# A nanobody against a bacterial cupin

The target is a bacterial protein of the cupin family, known for its barrel of β-strands. The site spans several strands, a helical stretch and nearby loops, including the C-terminal tail.

Target sequence: MSREAGPFHLDSTYFRLRPDASAQPLPVGESFWQELSSGALGDFHNEYLVTTHSFSENWPMWEMHPNGDEIVVLLSGSVDFILEKKTGNRVMPLRDCGGWVLVPSGMWHTAKVNAPSTMLFITAGEGTQHRQVDL

Starting nanobody: QVQLQESGGGLVQSGGSLRLSCAASRNSFILNIMGWYRQAPGNQRELVASITDGGSTNYVDSVKGRFTISRDIAENTVYLQMNSLNPEDTAVYYCKGEKYVLKGTLEYWGKGTQVTVSS

Backbone model:
Amino acid sequence: MSREAGPFHLDSTYFRLRPDASAQPLPVGESFWQELSSGALGDFHNEYLVTTHSFSENWPMWEMHPNGDEIVVLLSGSVDFILEKKTGNRVMPLRDCGGWVLVPSGMWHTAKVNAPSTMLFITAGEGTQHRQVDL
Amino acid sequence: QVQLQESGGGLVQSGGSLRLSCAASRNSFILNIMGWYRQAPGNQRELVASITDGGSTNYVDSVKGRFTISRDIAENTVYLQMNSLNPEDTAVYYCKGEKYVLKGTLEYWGKGTQVTVSS
């Protein structure tokens, strides 16, 4: 079975990056996140998911990925990307298209959104945990 | 597909009590937040109470001390005990569920149940 080369668009197609260095396009329909959450798309063990998301408000939660790193890229807008640390949170401003950060495995993180923003994520998402942001 | 089903609404006299229930469809994933919203005619839908999967609760000021939200995590069900009801509590009550996904949330709404408090 030959693989389609595209073109693809991040609004309608994500990618699954497999351990063998292959990439699988994932169509993003209305049920994508429900299918992912239910396990219908598999467990993504040792895999990365390439996604995009747009935000106009601060994130309501912290996230943590225990089974791998995450790369976060600003495509448009303005955010303060925040890593939780015992000695005080580390704030990393992202202001320009192509600004990016590495989120190490196990690191709780969130974002404050200064303007409507679109970001690309490369996430080792197996076992992801969430925690509400305290006000 | 997660579906939320409310029950327990109805007509009650002022000062009375009702207990609302909302169950998520069988074999659904556990929702991170469940809660109750209400909408009286001519008003916007407003939060009444919410509860997280860790047990943290939030209430609108007008119901504090009178309403109690609780949930059964294993049954994916949320309850709202409503005491000391007054006519201003008359509204359609909606169950809401939220599931965290990567960088976002999925929201689910029930169809609502009518609560009418007579004087």

Numbering runs sequentially along each chain, without an antibody scheme. Every structure and every verdict on binding here comes from computation, with no experiment behind it.

## CDR3 and its CDR1 neighbour

What happens with Ile33Phe in CDR1 and Tyr100Glu in CDR3? The variant scores far below the start and has no reliable pose. Ile33 only grazes target Gln132, while Tyr100 lies against target Met61 and His130. A short, charged glutamate may be a poor substitute for that ring, though either swap could be responsible.

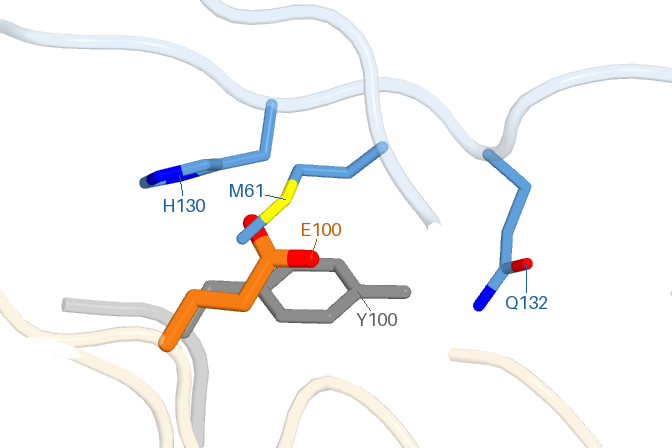
Tyr100Glu overlaid on the earlier pose near target Met61, His130 and Gln132, with the old side chain gray, the new one orange and the target blue. Each close-up shows one of several predicted models, with close polar atoms joined by dashes; the text goes by what most predictions agree on, which may be fewer bonds.

How about Leu102Phe and Leu106Thr, both in CDR3? They bring a large predicted loss, with no dependable pose. Leu102 rests on target Trp33, Thr123 and Thr128, and Leu106 on target Trp33 and Gln34. Phenylalanine may crowd the first spot, while threonine offers less nonpolar surface at the second.

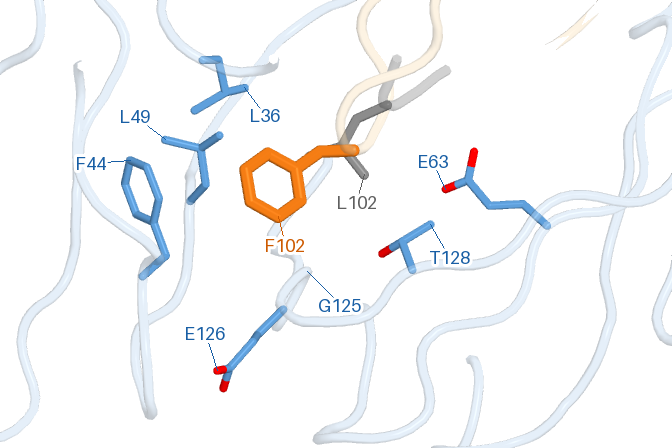
Leu102Phe amid target residues including Leu36, Leu49, Glu63 and Thr128.

What do Lys99His and Gly104Val do in CDR3? They are predicted to boost binding, and the variant becomes the best design so far. Lys99 hardly reaches target Ser37, whereas histidine hydrogen-bonds to it. Gly104 only brushes target Met61, whereas valine packs against target Trp33, plausibly covering its nonpolar ring. Binder Ile33 and Thr52 also settle against target Gln132, although CDR3 gives up backbone hydrogen bonds to target His130 and Glu63.

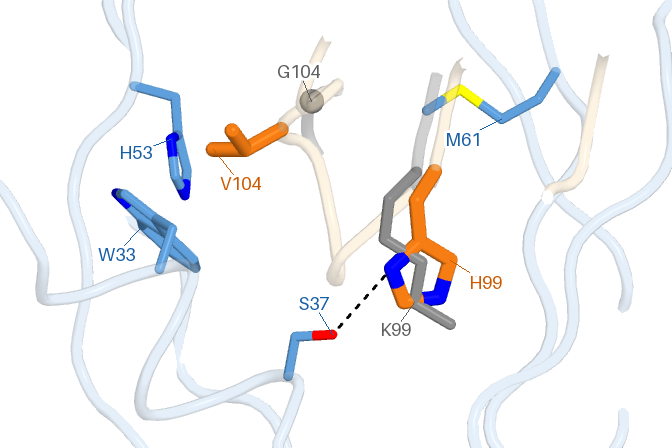
Gly104Val and Lys99His with target Trp33, Ser37, His53 and Met61.

With both swaps kept, how do Tyr100Gln and Val101His fare in CDR3? Predicted affinity is lower. Tyr100 by now packs against and hydrogen-bonds to target Gln132; glutamine loses both contacts, though it stays on target Met61 and His130 and adds a backbone bond to the latter. His101 meets target Trp33, Leu36 and Ser37 as valine does, but a polar ring may suit that largely oily patch less well.

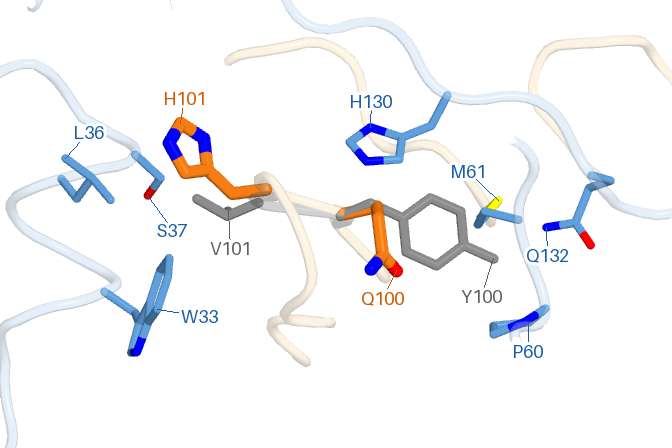
Val101His and Tyr100Gln with target residues including Trp33, Leu36, Met61, His130 and Gln132.

## Around the target's helix

What follows from Leu106Phe and Tyr108Pro, late in CDR3? The pair is expected to hurt. Phenylalanine keeps leucine's contact with target Trp33 but loses Gln34, and proline gives up tyrosine's faint touch on that same glutamine. Farther off, binder Thr52 and Tyr100 loosen their hold on target Gln132, suggesting a shift in how the nanobody sits.

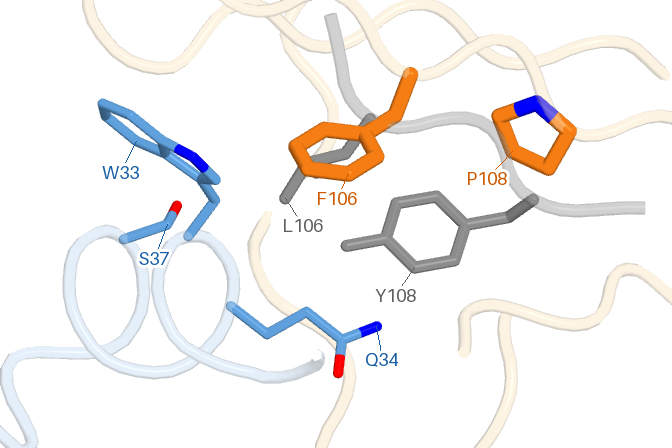
Leu106Phe and Tyr108Pro beside target Trp33, Gln34 and Ser37.

And Thr52Asn in CDR2 with Leu106Ala in CDR3? This scores below the best design so far. Asparagine leaves target Gln132, and alanine seems too short to cover target Trp33 and Gln34. Binder Glu107 and Tyr108 form new hydrogen bonds to the helix, but these apparently do not compensate, especially as Tyr100 loses its bond to target Gln132.

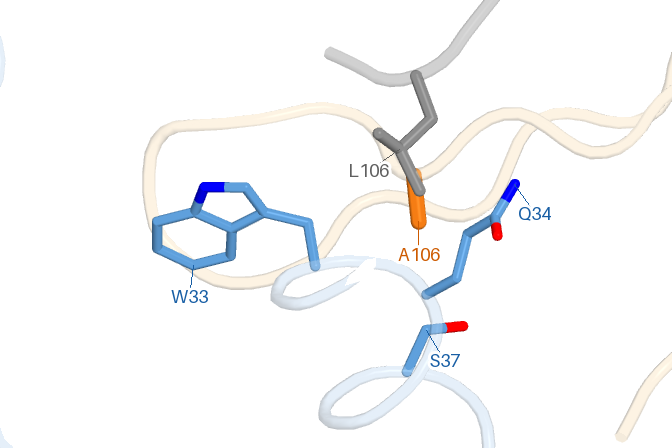
Leu106Ala facing target Trp33, Gln34 and Ser37.

Where do Phe29Gln in CDR1 and Thr105Phe in CDR3 lead? They give a predicted loss. Phe29 now only skims target Ser37, and glutamine hydrogen-bonds to both its side chain and its backbone. However, Phe105 lacks even threonine's light contact with target Met61, and binder Ile33, Thr52 and Tyr100 all lose contacts with target Gln132. A local improvement can evidently come with costs elsewhere.

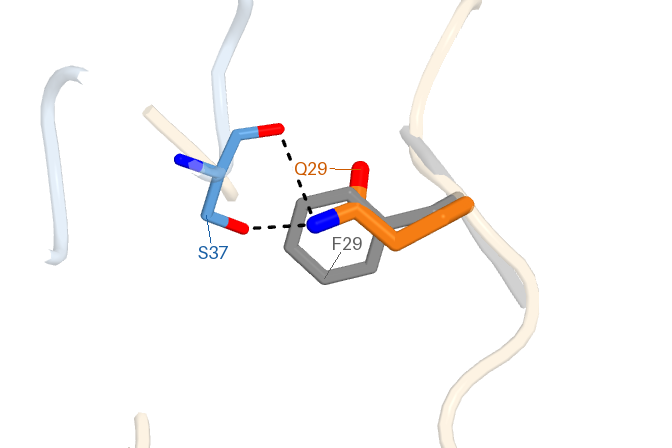
Phe29Gln beside target Ser37, with the old binder laid onto the new pose.

## From the target's strands to its tail

What comes of Lys103Phe and Leu106Gly in CDR3? They are predicted to diminish binding sharply, and no credible pose emerges. Lys103 runs past target His53, Phe55, Trp59 and Phe121 and forms salt bridges with target Glu63 and Glu70. Phenylalanine cannot pair with those acids, and glycine leaves no side chain for target Trp33 and Gln34; either could be costly.

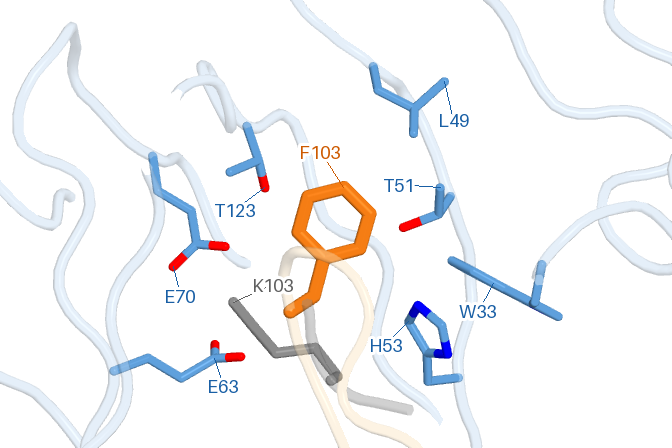
Lys103Phe among target residues including Trp33, His53, Glu63 and Glu70.

Suppose Phe29Gln is paired with Thr52Val in CDR2? Predicted affinity is about unchanged, and neither swap is kept. Gln29 again hydrogen-bonds to target Ser37, while valine, similar in shape to threonine, stays against target Gln132. This hints that Thr105Phe caused the earlier loss, and that position 52 needs no hydroxyl.

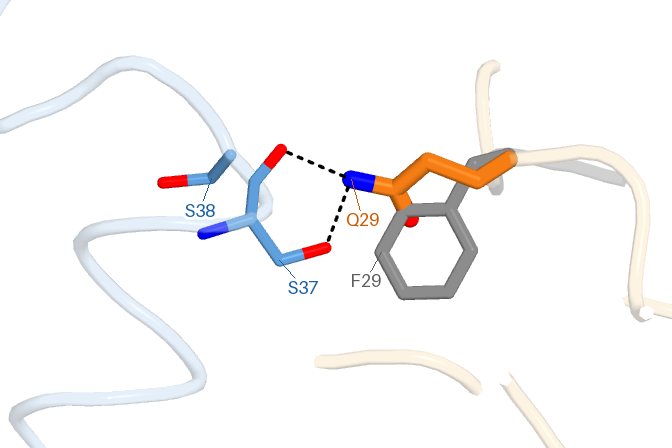
Phe29Gln near target Ser37 and Ser38.

What about Thr52His in CDR2 and Thr105Met in CDR3? The variant scores about level and is set aside. Histidine maintains the packing on target Gln132, while methionine loses threonine's marginal contact with target Met61. Binder Ser56 gains a hydrogen bond to target Gln132 as Tyr100 loses one, so the changes may cancel.

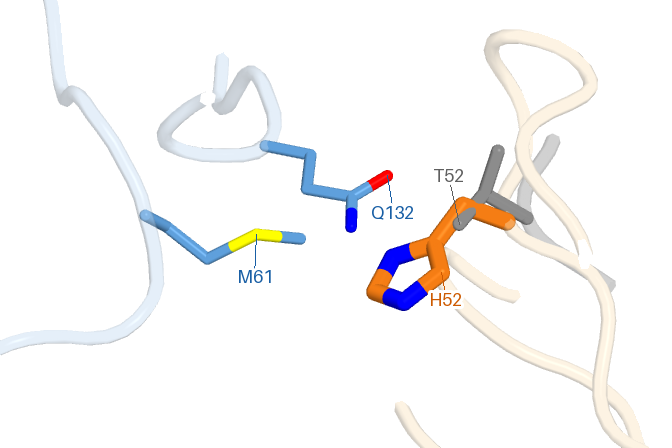
Thr52His with target Met61 and Gln132.

How does CDR3 take Tyr100Leu and Leu106Trp? Predicted affinity is much lower, and the pose is too uncertain to read. Leucine has neither tyrosine's ring for target Met61 and His130 nor its hydroxyl for hydrogen bonding near Gln132. Tryptophan may fit poorly where leucine meets target Trp33 and Gln34. Being hydrophobic does not seem sufficient at both spots.

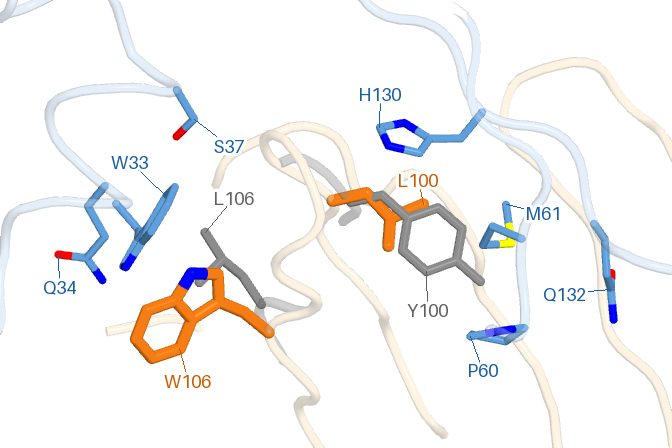
Tyr100Leu and Leu106Trp with target residues including Trp33, Gln34, Met61, His130 and Gln132.

What is the effect of Ser56Arg in CDR2 and Lys103Arg in CDR3? They are expected to help, and both are carried forward. Ser56 has no stable partner, but arginine reaches target Asp134 to form a salt bridge. Arg103 keeps lysine's salt bridges to target Glu63 and Glu70, trades away packing on His53, and adds hydrogen bonds to Thr123 and, through the backbone, Glu63. Both arginines plausibly complement acidic spots, but their shares cannot be separated.

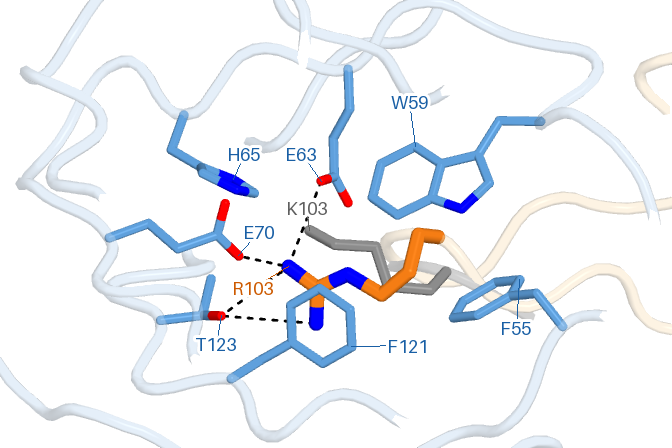
Lys103Arg among target residues including Phe55, Trp59, Glu63, Glu70 and Thr123.

## The rim and centre of the site

On this new base, what do Phe29Pro in CDR1 and Thr105Val in CDR3 bring? The result is a predicted gain, making this the best design so far. Threonine only brushes target Pro60 and Met61, whereas valine packs on Pro60, a natural partner for a small nonpolar group. Proline makes no lasting contact, so the contacts do not explain any part it plays. Binder Arg56 adds a hydrogen bond to the backbone of target Val133, while binder His99 loses its bond to target Ser37.

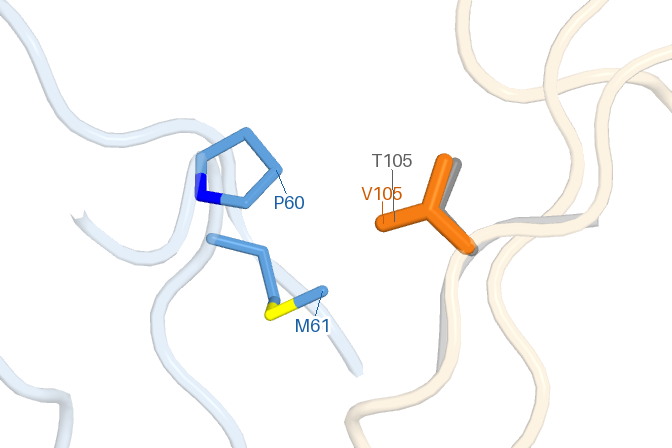
Thr105Val beside target Pro60 and Met61.

How do Tyr100Arg and Val101Asp in CDR3 compare? They score far below that design, without a trustworthy pose. Tyr100 spans target Pro60, Met61, His130 and Gln132, and Val101 sits on target Trp33, Leu36 and Ser37. Charges are probably hard to bury against these substantially nonpolar surfaces.

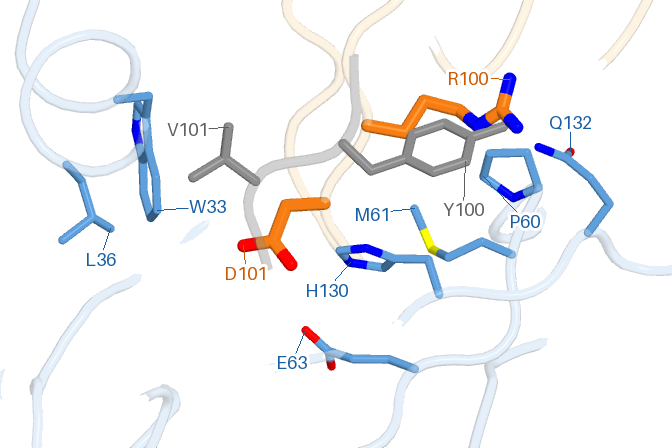
Tyr100Arg and Val101Asp overlaid on the earlier pose, with target residues including Trp33, Leu36, Met61 and His130.

And what of Arg103Thr with Tyr108Ile in CDR3? The pair is predicted to diminish binding. Threonine still touches target Phe55, Trp59 and Phe121, but loses both salt bridges and the bond to target Thr123. Isoleucine drops only a faint contact with target Gln34, so the missing charge is the likelier cause.

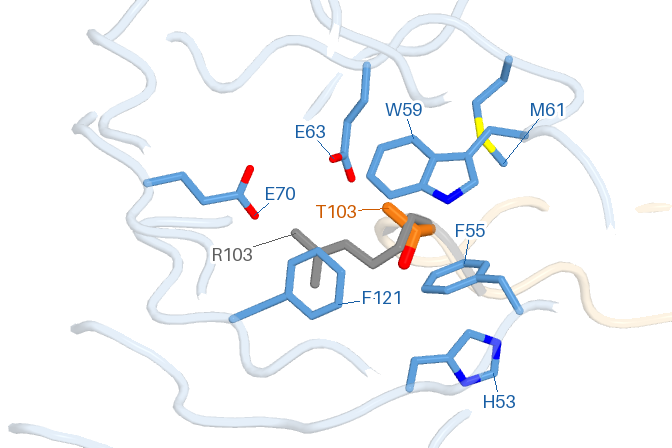
Arg103Thr among target residues including Phe55, Trp59, Glu63, Glu70 and Phe121.

## What the target asks of a binder

The best design overall carries Phe29Pro, Ser56Arg, Lys99His, Lys103Arg, Gly104Val and Thr105Val. It scores far above the start, with moderate confidence in the modelled interface.

Final nanobody: QVQLQESGGGLVQSGGSLRLSCAASRNSPILNIMGWYRQAPGNQRELVASITDGGRTNYVDSVKGRFTISRDIAENTVYLQMNSLNPEDTAVYYCKGEHYVLRVVLEYWGKGTQVTVSS

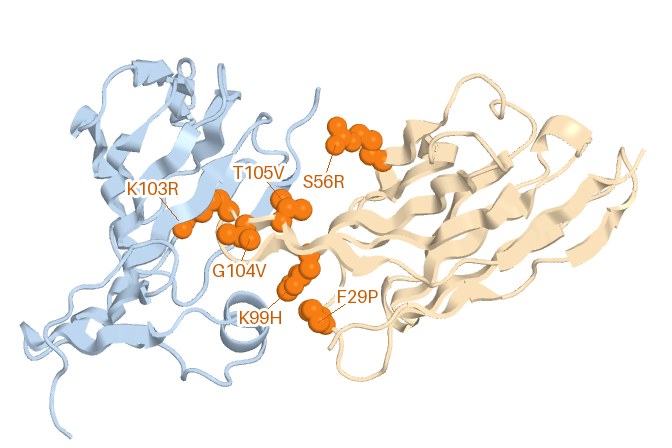
The whole final complex, with the target pale blue, the binder pale orange and side chains that differ from the start as orange spheres.

The predictions favor an interface carried by CDR3, with a long, positive side chain at binder position 103 reaching past aromatic residues to target Glu63 and Glu70. They favor tyrosine at 100 across target Pro60, Met61, His130 and Gln132, and compact aliphatic groups around it: binder Val101, Val104 and Leu106 on target Trp33, Leu102 on target Thr128, and Val105 on target Pro60. In CDR2, Arg56 suits target Asp134, and position 52 tolerates threonine, valine or histidine against target Gln132.

Because swaps come in pairs, each preference is an inference. Still, the predictions argue against charges at binder positions 100 and 101, a bulky ring at 102 or 105, a neutral residue at 103, and replacing Leu106 with anything either larger or smaller.